# Mutations in a nanobody modelled against UPF0235 protein GKC10_00965

Target, UPF0235 protein GKC10_00965 from Methanomicrobia: MKQDIRDAVEDHPDGVTIRFEVVPGSARLLLPSGFNPWRRSMEAKLTERAEHGRANRQLVEETARVLGISASQVEVMSGHKSSRKVLLARGLDVDRAVRMLYAGQGP

Starting nanobody (VHH, 117 residues): EVQLVESGGGLVQPGGSLRLSCVGSGRTLSTSSLGWYRQAPGQEPEFLARIERDGSTFYADSVKGRFTISRDLAKSTVYLQMDYLKPEDTAVYYCNAVNLAVLESAWGQGTQVTVSS

Co-folded model of the target and the binder:
Amino acid sequence: MKQDIRDAVEDHPDGVTIRFEVVPGSARLLLPSGFNPWRRSMEAKLTERAEHGRANRQLVEETARVLGISASQVEVMSGHKSSRKVLLARGLDVDRAVRMLYAGQGP
Amino acid sequence: EVQLVESGGGLVQPGGSLRLSCVGSGRTLSTSSLGWYRQAPGQEPEFLARIERDGSTFYADSVKGRFTISRDLAKSTVYLQMDYLKPEDTAVYYCNAVNLAVLESAWGQGTQVTVSS
């Protein structure tokens, strides 16, 4: 599924957007945890529950960490109350975002 | 596929410097994006620096101005020069290679850096 990660990432004037499908309340934090070819979305498993915006905050923070940018550069653009979300990550282009996502959470 | 081996870690006093090396084998590094990360105990891995195939570099804000990534493609080696080291730089340091042409991401085994009085 790694080759399909690019399909979830689109150019944006301020940086990139990333389509996500998230599973909150998981046993482990995994970002990326896979790719959904039908929705052309990156999968992520979050440990926070989907209440009081906690899963969204975790998604933003972990996305920033994986991309090597500040959490202030990342926001949920759409899908605040949905498992299908679009995030905006500012200050990088598609190629850099894809390379950072292929490196993933680290070793 | 590529194999990566880090070296150059050790114990250093605050304010000191170290140069880490990462030697690649099995595939040329000229076609890869090369990076350095670190992980302290109980923490998530942290991106530090990356040098792209075209030679351009970028750094995490936490190390900008103190750390420098470079490479010697003839020696199949990527380096991380670390200056003005602080106790919070204590971690295991890992190098990474990403080659999108073959959809490969590889990691070394890590080298320990300890910054302590």

The site was largely helical. It combined target residues D95 to A103, including R96, R99 and Y102, with the N-terminus, E62, R65 and loop residues G68 and Q105 to P107. In the starting nanobody, S33, E52 and V98 surrounded target R99, L100 and L103 lay against target Y102, and framework residues covered target R65 and the loops.

All structures and outcomes were computed, with none measured experimentally. Each candidate was built from and compared with the best design so far, called the reference. Numbering is sequential along each chain, and residues belong to the nanobody unless marked as the target's.

## S33H+V98I+L100E

Predicted affinity fell sharply with S33H+V98I+L100E, and no reliable complex emerged. All three original residues had touched target R99. Crowding there, or a charge replacing the nonpolar L100, could have been responsible.

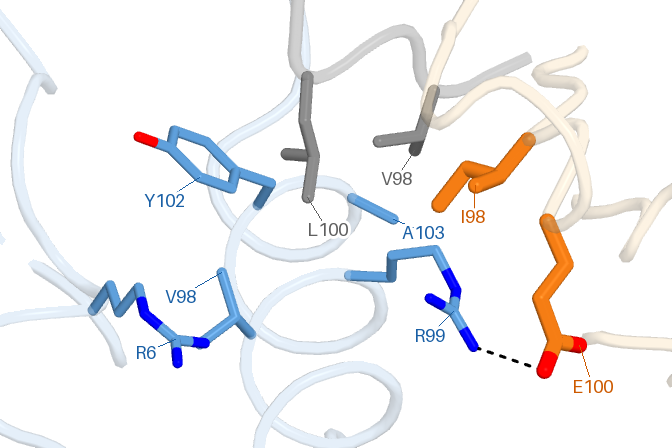
V98I+L100E near target V98, R99 and Y102, with old side chains gray, new ones orange and target residues blue. Only one of the repeated predictions is pictured each time, with dashes for its possible hydrogen bonds; some don't hold up in repeat predictions, and the text doesn't count them.

## L100K

L100K ranked far lower, with an uncertain binding mode. The CDR3 leucine had rested against target V98, R99 and Y102. Lysine probably suited this partly hydrophobic patch poorly and brought positive charge close to an arginine.

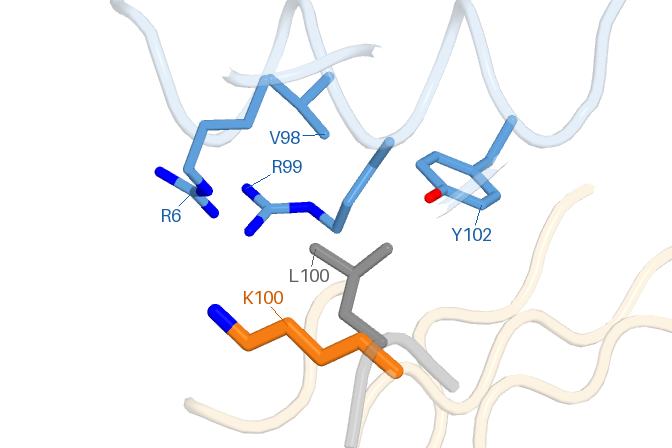
L100K overlaid on the reference pose, with target R6, V98, R99 and Y102.

## S33E+L100I+L103M

This candidate also ranked far lower and could not be placed reliably. S33 had touched target R99, L103 target Y102, and L100 both. Glutamate may have been too long for position 33 despite its complementary charge, but the mutations were not separated.

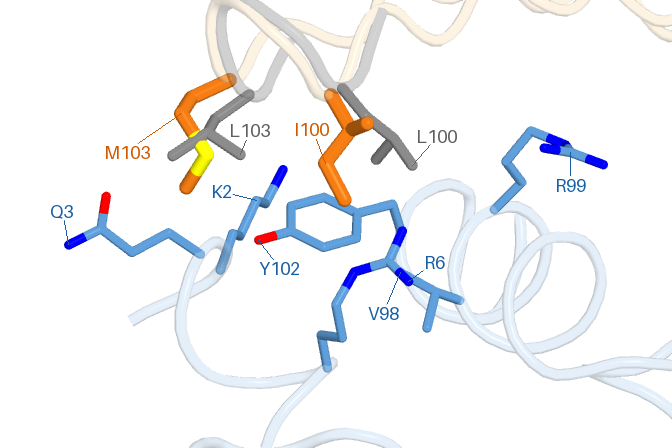
L100I+L103M overlaid on the reference pose, with target V98, R99 and Y102.

## E52H+F58T+N96D

Predicted affinity dropped steeply, leaving the geometry unresolved. In CDR2, the mutations removed the glutamate paired with target R99 and the ring lying against target R96 and M100. Either loss might have mattered, whereas N96 had only grazed target A103.

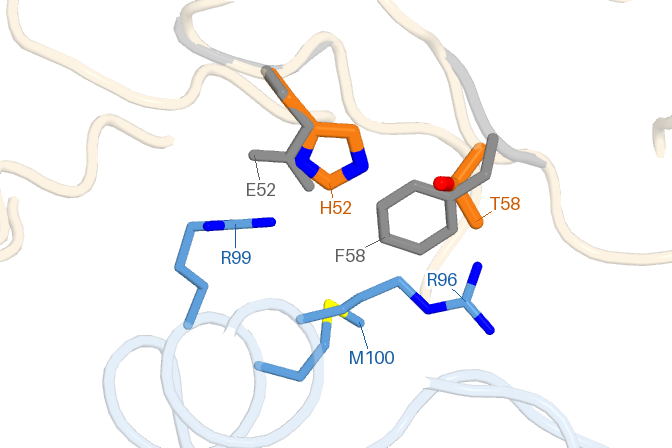
E52H+F58T overlaid on the reference pose, with target R96, R99 and M100.

## S105G

S105G ranked lower. The CDR3 serine had merely brushed target K2, Y102 and A103, and glycine kept no stable contact. Packing was also lost between P45 and target G106, V98 and target A103, and L103 and target Y102, suggesting that a more flexible backbone unsettled the interface.

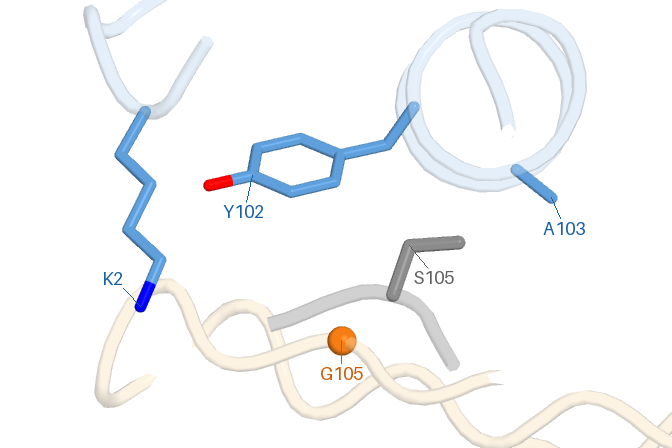
S105G with target K2, Y102 and A103.

## E52Y

E52Y alone caused a large fall in predicted affinity and gave no dependable structure. Tyrosine could not reproduce the salt bridge to target R99, and its ring may have been too bulky for the space.

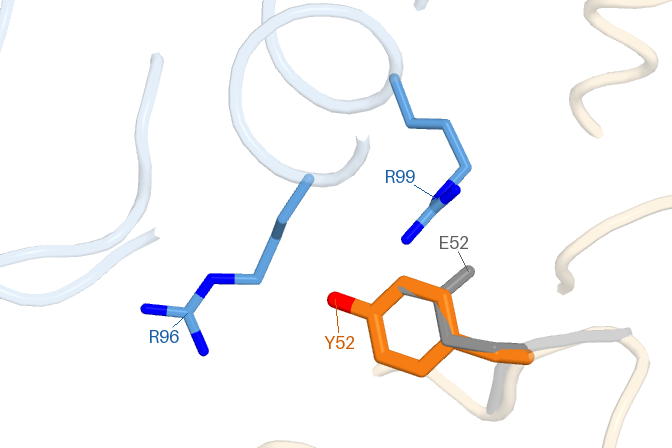
E52Y overlaid on the reference pose, with target R96 and R99.

## R50V+L103P+S105F

R50V+L103P+S105F ranked higher and became the reference. In CDR2, R50 had only skimmed target M100 and A103, whereas V50 packed against target R99. F105 settled against target Y102, while P103 gave up the leucine's contact there and just reached target M1.

S33 gained hydrogen bonds to target R99, and Y37 met target A103, although E52 lost its pairing with target R99 and P45 its packing with target P107. Removing a positive charge beside the target's arginines plausibly helped, but no mutation was tested alone.

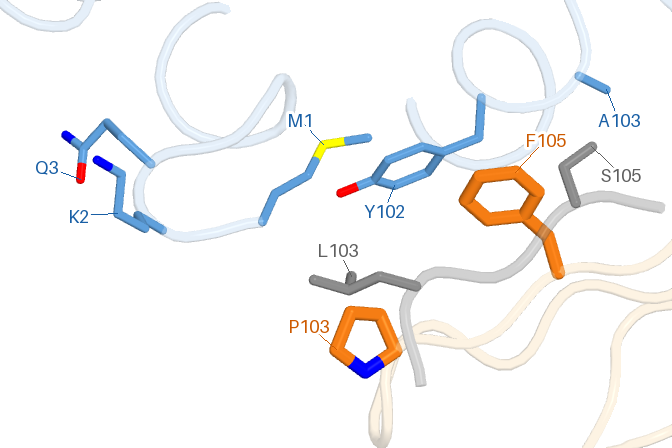
L103P+S105F with target M1, K2, Q3, Y102 and A103.

## L34F+F58L+N96T+L100R

The candidate ranked far lower, without a credible docked structure. N96 had hydrogen-bonded to target R99, which L34 scarcely touched, and F58 had covered target R96. Arginine at 100 repeated the charge of L100K and was one likely contributor.

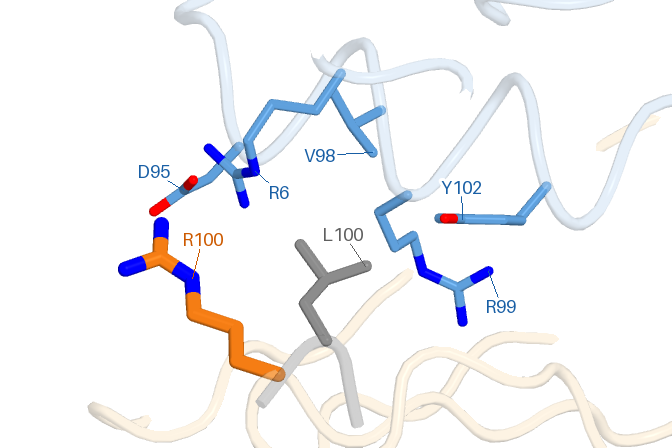
L100R overlaid on the reference pose, with target D95, V98, R99 and Y102.

## N99R

Predicted affinity was essentially unchanged by N99R, which was not retained. Neither side chain at this CDR3 position held a lasting target contact, probably explaining why the charge was tolerated. Neighbouring L100 gained packing with target R99 without evident benefit.

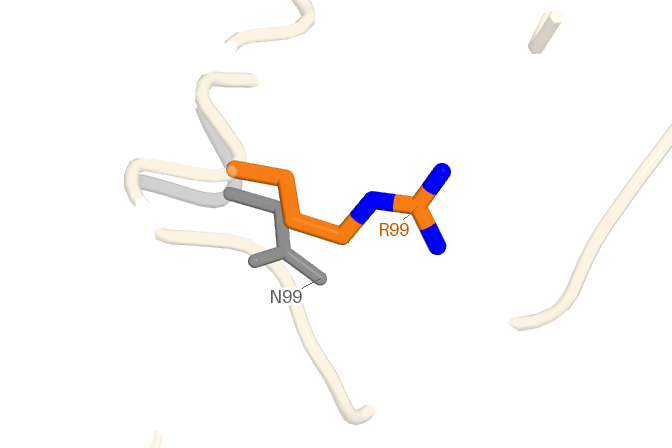
N99R, with no target residue close enough to be drawn.

## R53T+V98I+L100V

These mutations ranked far lower, and the pose became uncertain. R53 had no persistent contact, but V98 had touched target R99, and L100 had spanned target D95, V98 and Y102. Lengthening one aliphatic side chain while shortening another may have spoiled the fit.

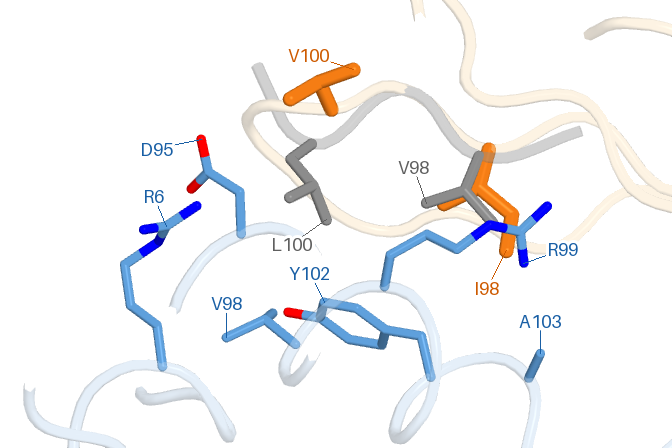
V98I+L100V overlaid on the reference pose, with target D95, V98, R99 and Y102.

## V50R+L100F+P103L+F105S

Predicted affinity fell heavily, and no trustworthy complex formed. The candidate amounted to the starting sequence plus L100F, so it surrendered V50 against target R99 and F105 against target Y102. Since the starting sequence had a defined interface, the ring at 100 probably contributed too.

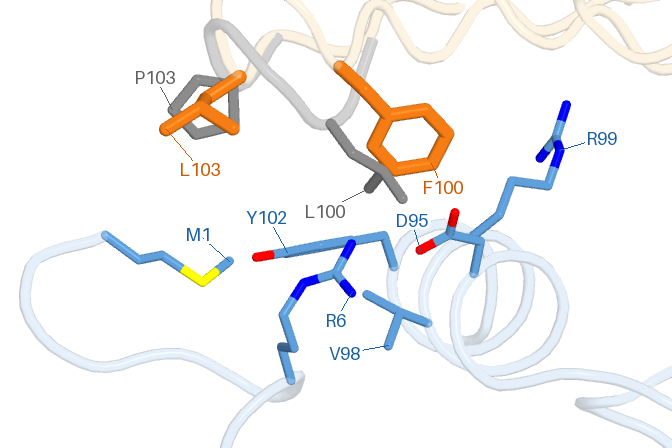
L100F+P103L overlaid on the reference pose, with target M1, V98, R99 and Y102.

## L100Y

L100Y ranked lower. Tyrosine kept the leucine's contact with target D95 but lost those with target V98 and Y102, and W107 lost a hydrogen bond to the target G106 backbone. A flat ring apparently fitted less well than a branched chain.

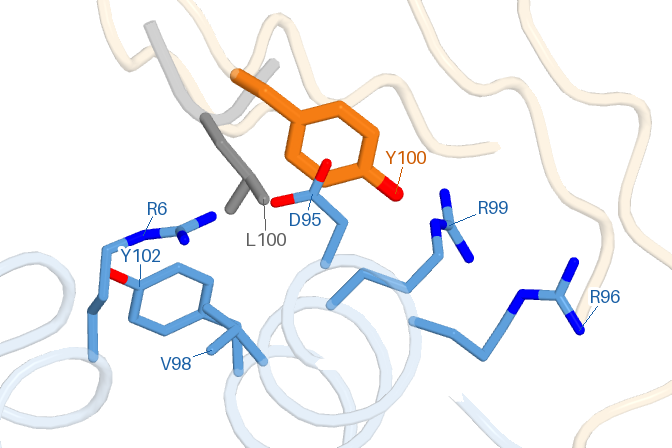
L100Y with target D95, V98, R99 and Y102.

## L100I

Predicted affinity rose with L100I, which was carried forward. Isoleucine preserved the contacts with target D95, V98 and Y102 and added target R99, while nanobody V98 gained target Y102. Branching nearer the backbone seemed to improve the fit at constant size. The earlier S33E+L100I+L103M result therefore probably reflected the other mutations or the different background.

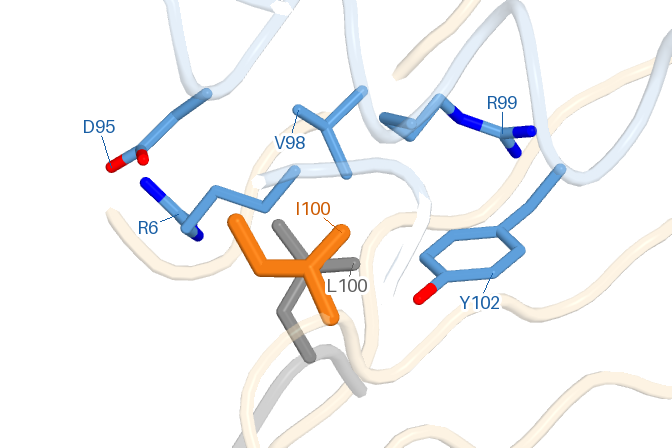
L100I with target D95, V98, R99 and Y102.

## S33D+E52Y+V98W+P103F

This combination ranked far lower and had no reliable placement. It replaced the serine hydrogen-bonded to target R99 and the glutamate now paired with target R96. It also put large rings where V98 and P103 had met target Y102, so crowding may have compounded the polar losses.

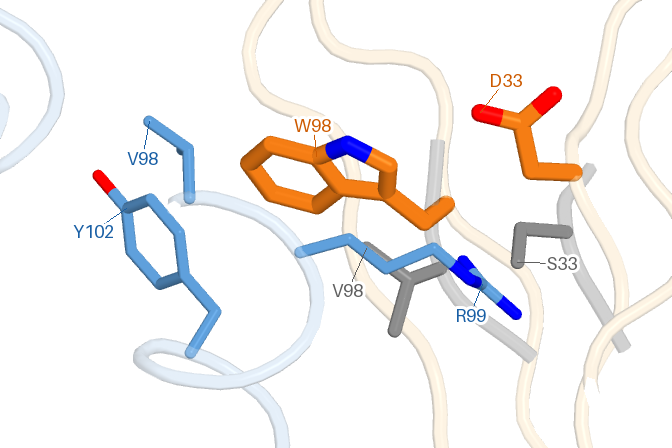
S33D+V98W with target V98, R99 and Y102.

## S33Q+V50Q+E52T

A large drop in predicted affinity followed, with the interface unresolved. Longer glutamines replaced two small residues touching target R99, and threonine removed the charge that paired with target R96. Their individual effects could not be distinguished.

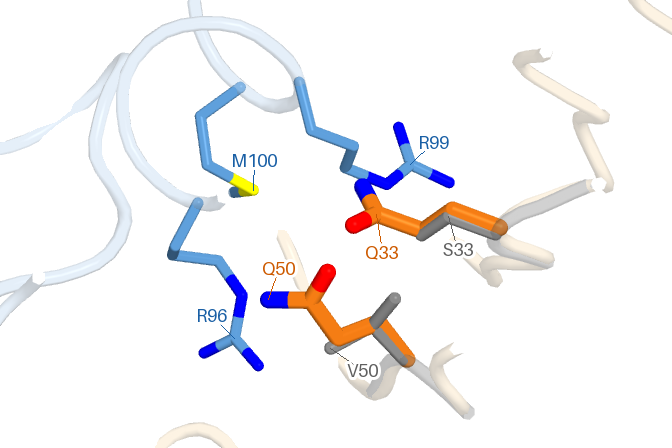
S33Q+V50Q overlaid on the reference pose, with target R96, R99 and M100.

## A101S

A101S ranked level with the reference and was not adopted. Neither alanine nor serine engaged the target consistently from this CDR3 position.

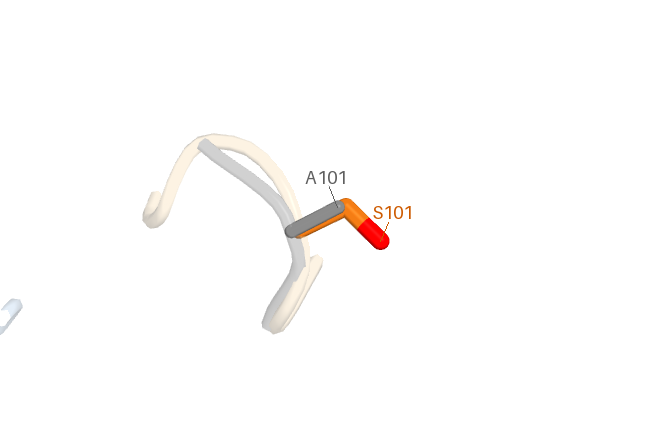
A101S, with no target residue near enough to be shown.

## S32Y+A101S+V102T+F105S

Predicted affinity rose, making this candidate the reference. The restored S105 exchanged phenylalanine's packing on target K2 and Y102 for a hydrogen bond to the target Y102 backbone. S101 and T102 newly brushed target Q3, while position 32 in CDR1 still made no stable contact.

P45 gained packing with target G106, but Y37 left target A103 and W107 lost its hydrogen bond to target G106. Small polar residues may have suited this edge of the site, although none could be credited individually and A101S alone had been neutral.

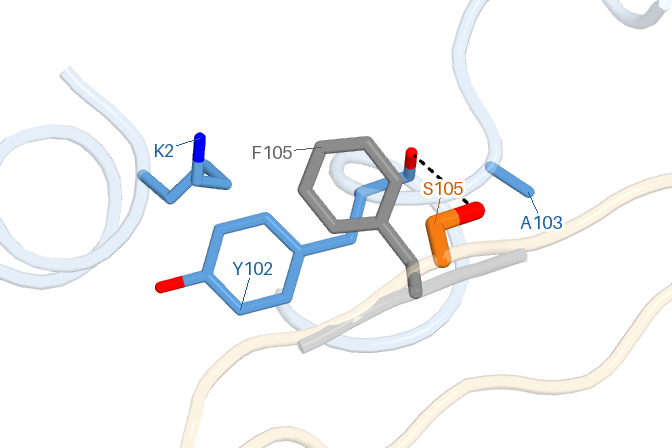
F105S with target K2, Y102 and A103.

## V50R+R53P+I100W+P103L

The candidate ranked far lower, with no dependable pose. Arginine replaced a valine lying against target R96 and R99, inviting repulsion, and tryptophan replaced the closely fitted I100. P103, by then touching target K2, Q3 and Y102, was also lost, while R53 had been out of contact.

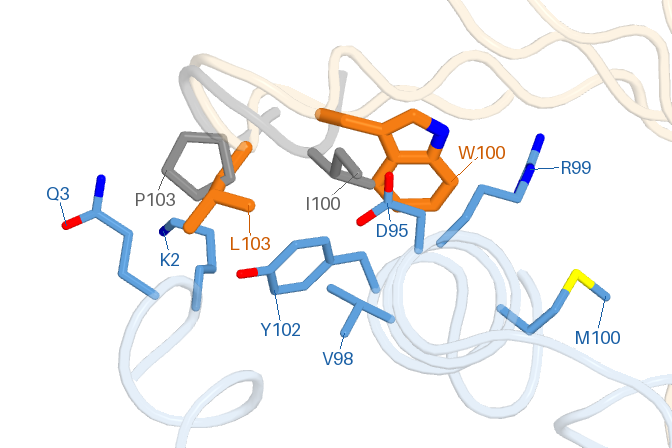
I100W+P103L overlaid on the reference pose, with target K2, Q3, V98, R99 and Y102.

## L34A+F58M+N96F+T102Q

Predicted affinity fell sharply, and the complex was poorly defined. Phenylalanine could not supply the N96 side chain's hydrogen bonding beside target R99, and methionine replaced the ring against target R96. L34 and T102 had made only marginal contacts, though shrinking L34 might have disturbed the nanobody's core.

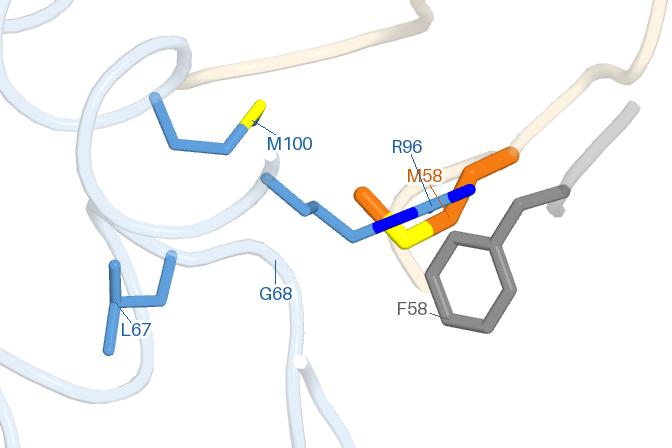
F58M with target L67, G68, R96 and M100.

## Final design and requirements of the site

The best design carried S32Y+R50V+L100I+A101S+V102T+L103P. It ranked far higher than the start and had a confidently predicted interface.

Final sequence: EVQLVESGGGLVQPGGSLRLSCVGSGRTLSTYSLGWYRQAPGQEPEFLAVIERDGSTFYADSVKGRFTISRDLAKSTVYLQMDYLKPEDTAVYYCNAVNISTPESAWGQGTQVTVSS

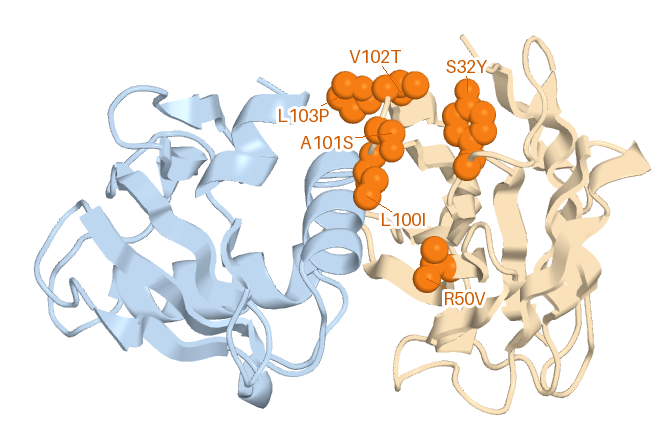
The final complex, with the target pale blue, the nanobody pale orange and side chains differing from the start as orange spheres.

The predictions favored compact side chains around target R99, with S33 and N96 providing hydrogen bonds and V50 and V98 providing packing. Target R96 was met by the acidic E52 and aromatic F58. Against target D95, V98, R99 and Y102, position 100 did best with a medium, branched hydrophobic residue, isoleucine ranking above leucine. P103 and S105 completed the contacts around target Y102. In the unmutated framework, E44 paired with target R65, F47 covered target G68 and M100, and P45, Y94 and W107 held the target's C-terminal end.

The clearest changes to avoid were lysine or tyrosine at 100, tyrosine at 52 and glycine at 105, each unfavorable alone. Larger residues at 33 and 98, a return to arginine at 50 and replacement of F58 or N96 also appeared disfavored, but only within combinations. Positions 99 and 101, with little or no target contact, tolerated the substitutions tried.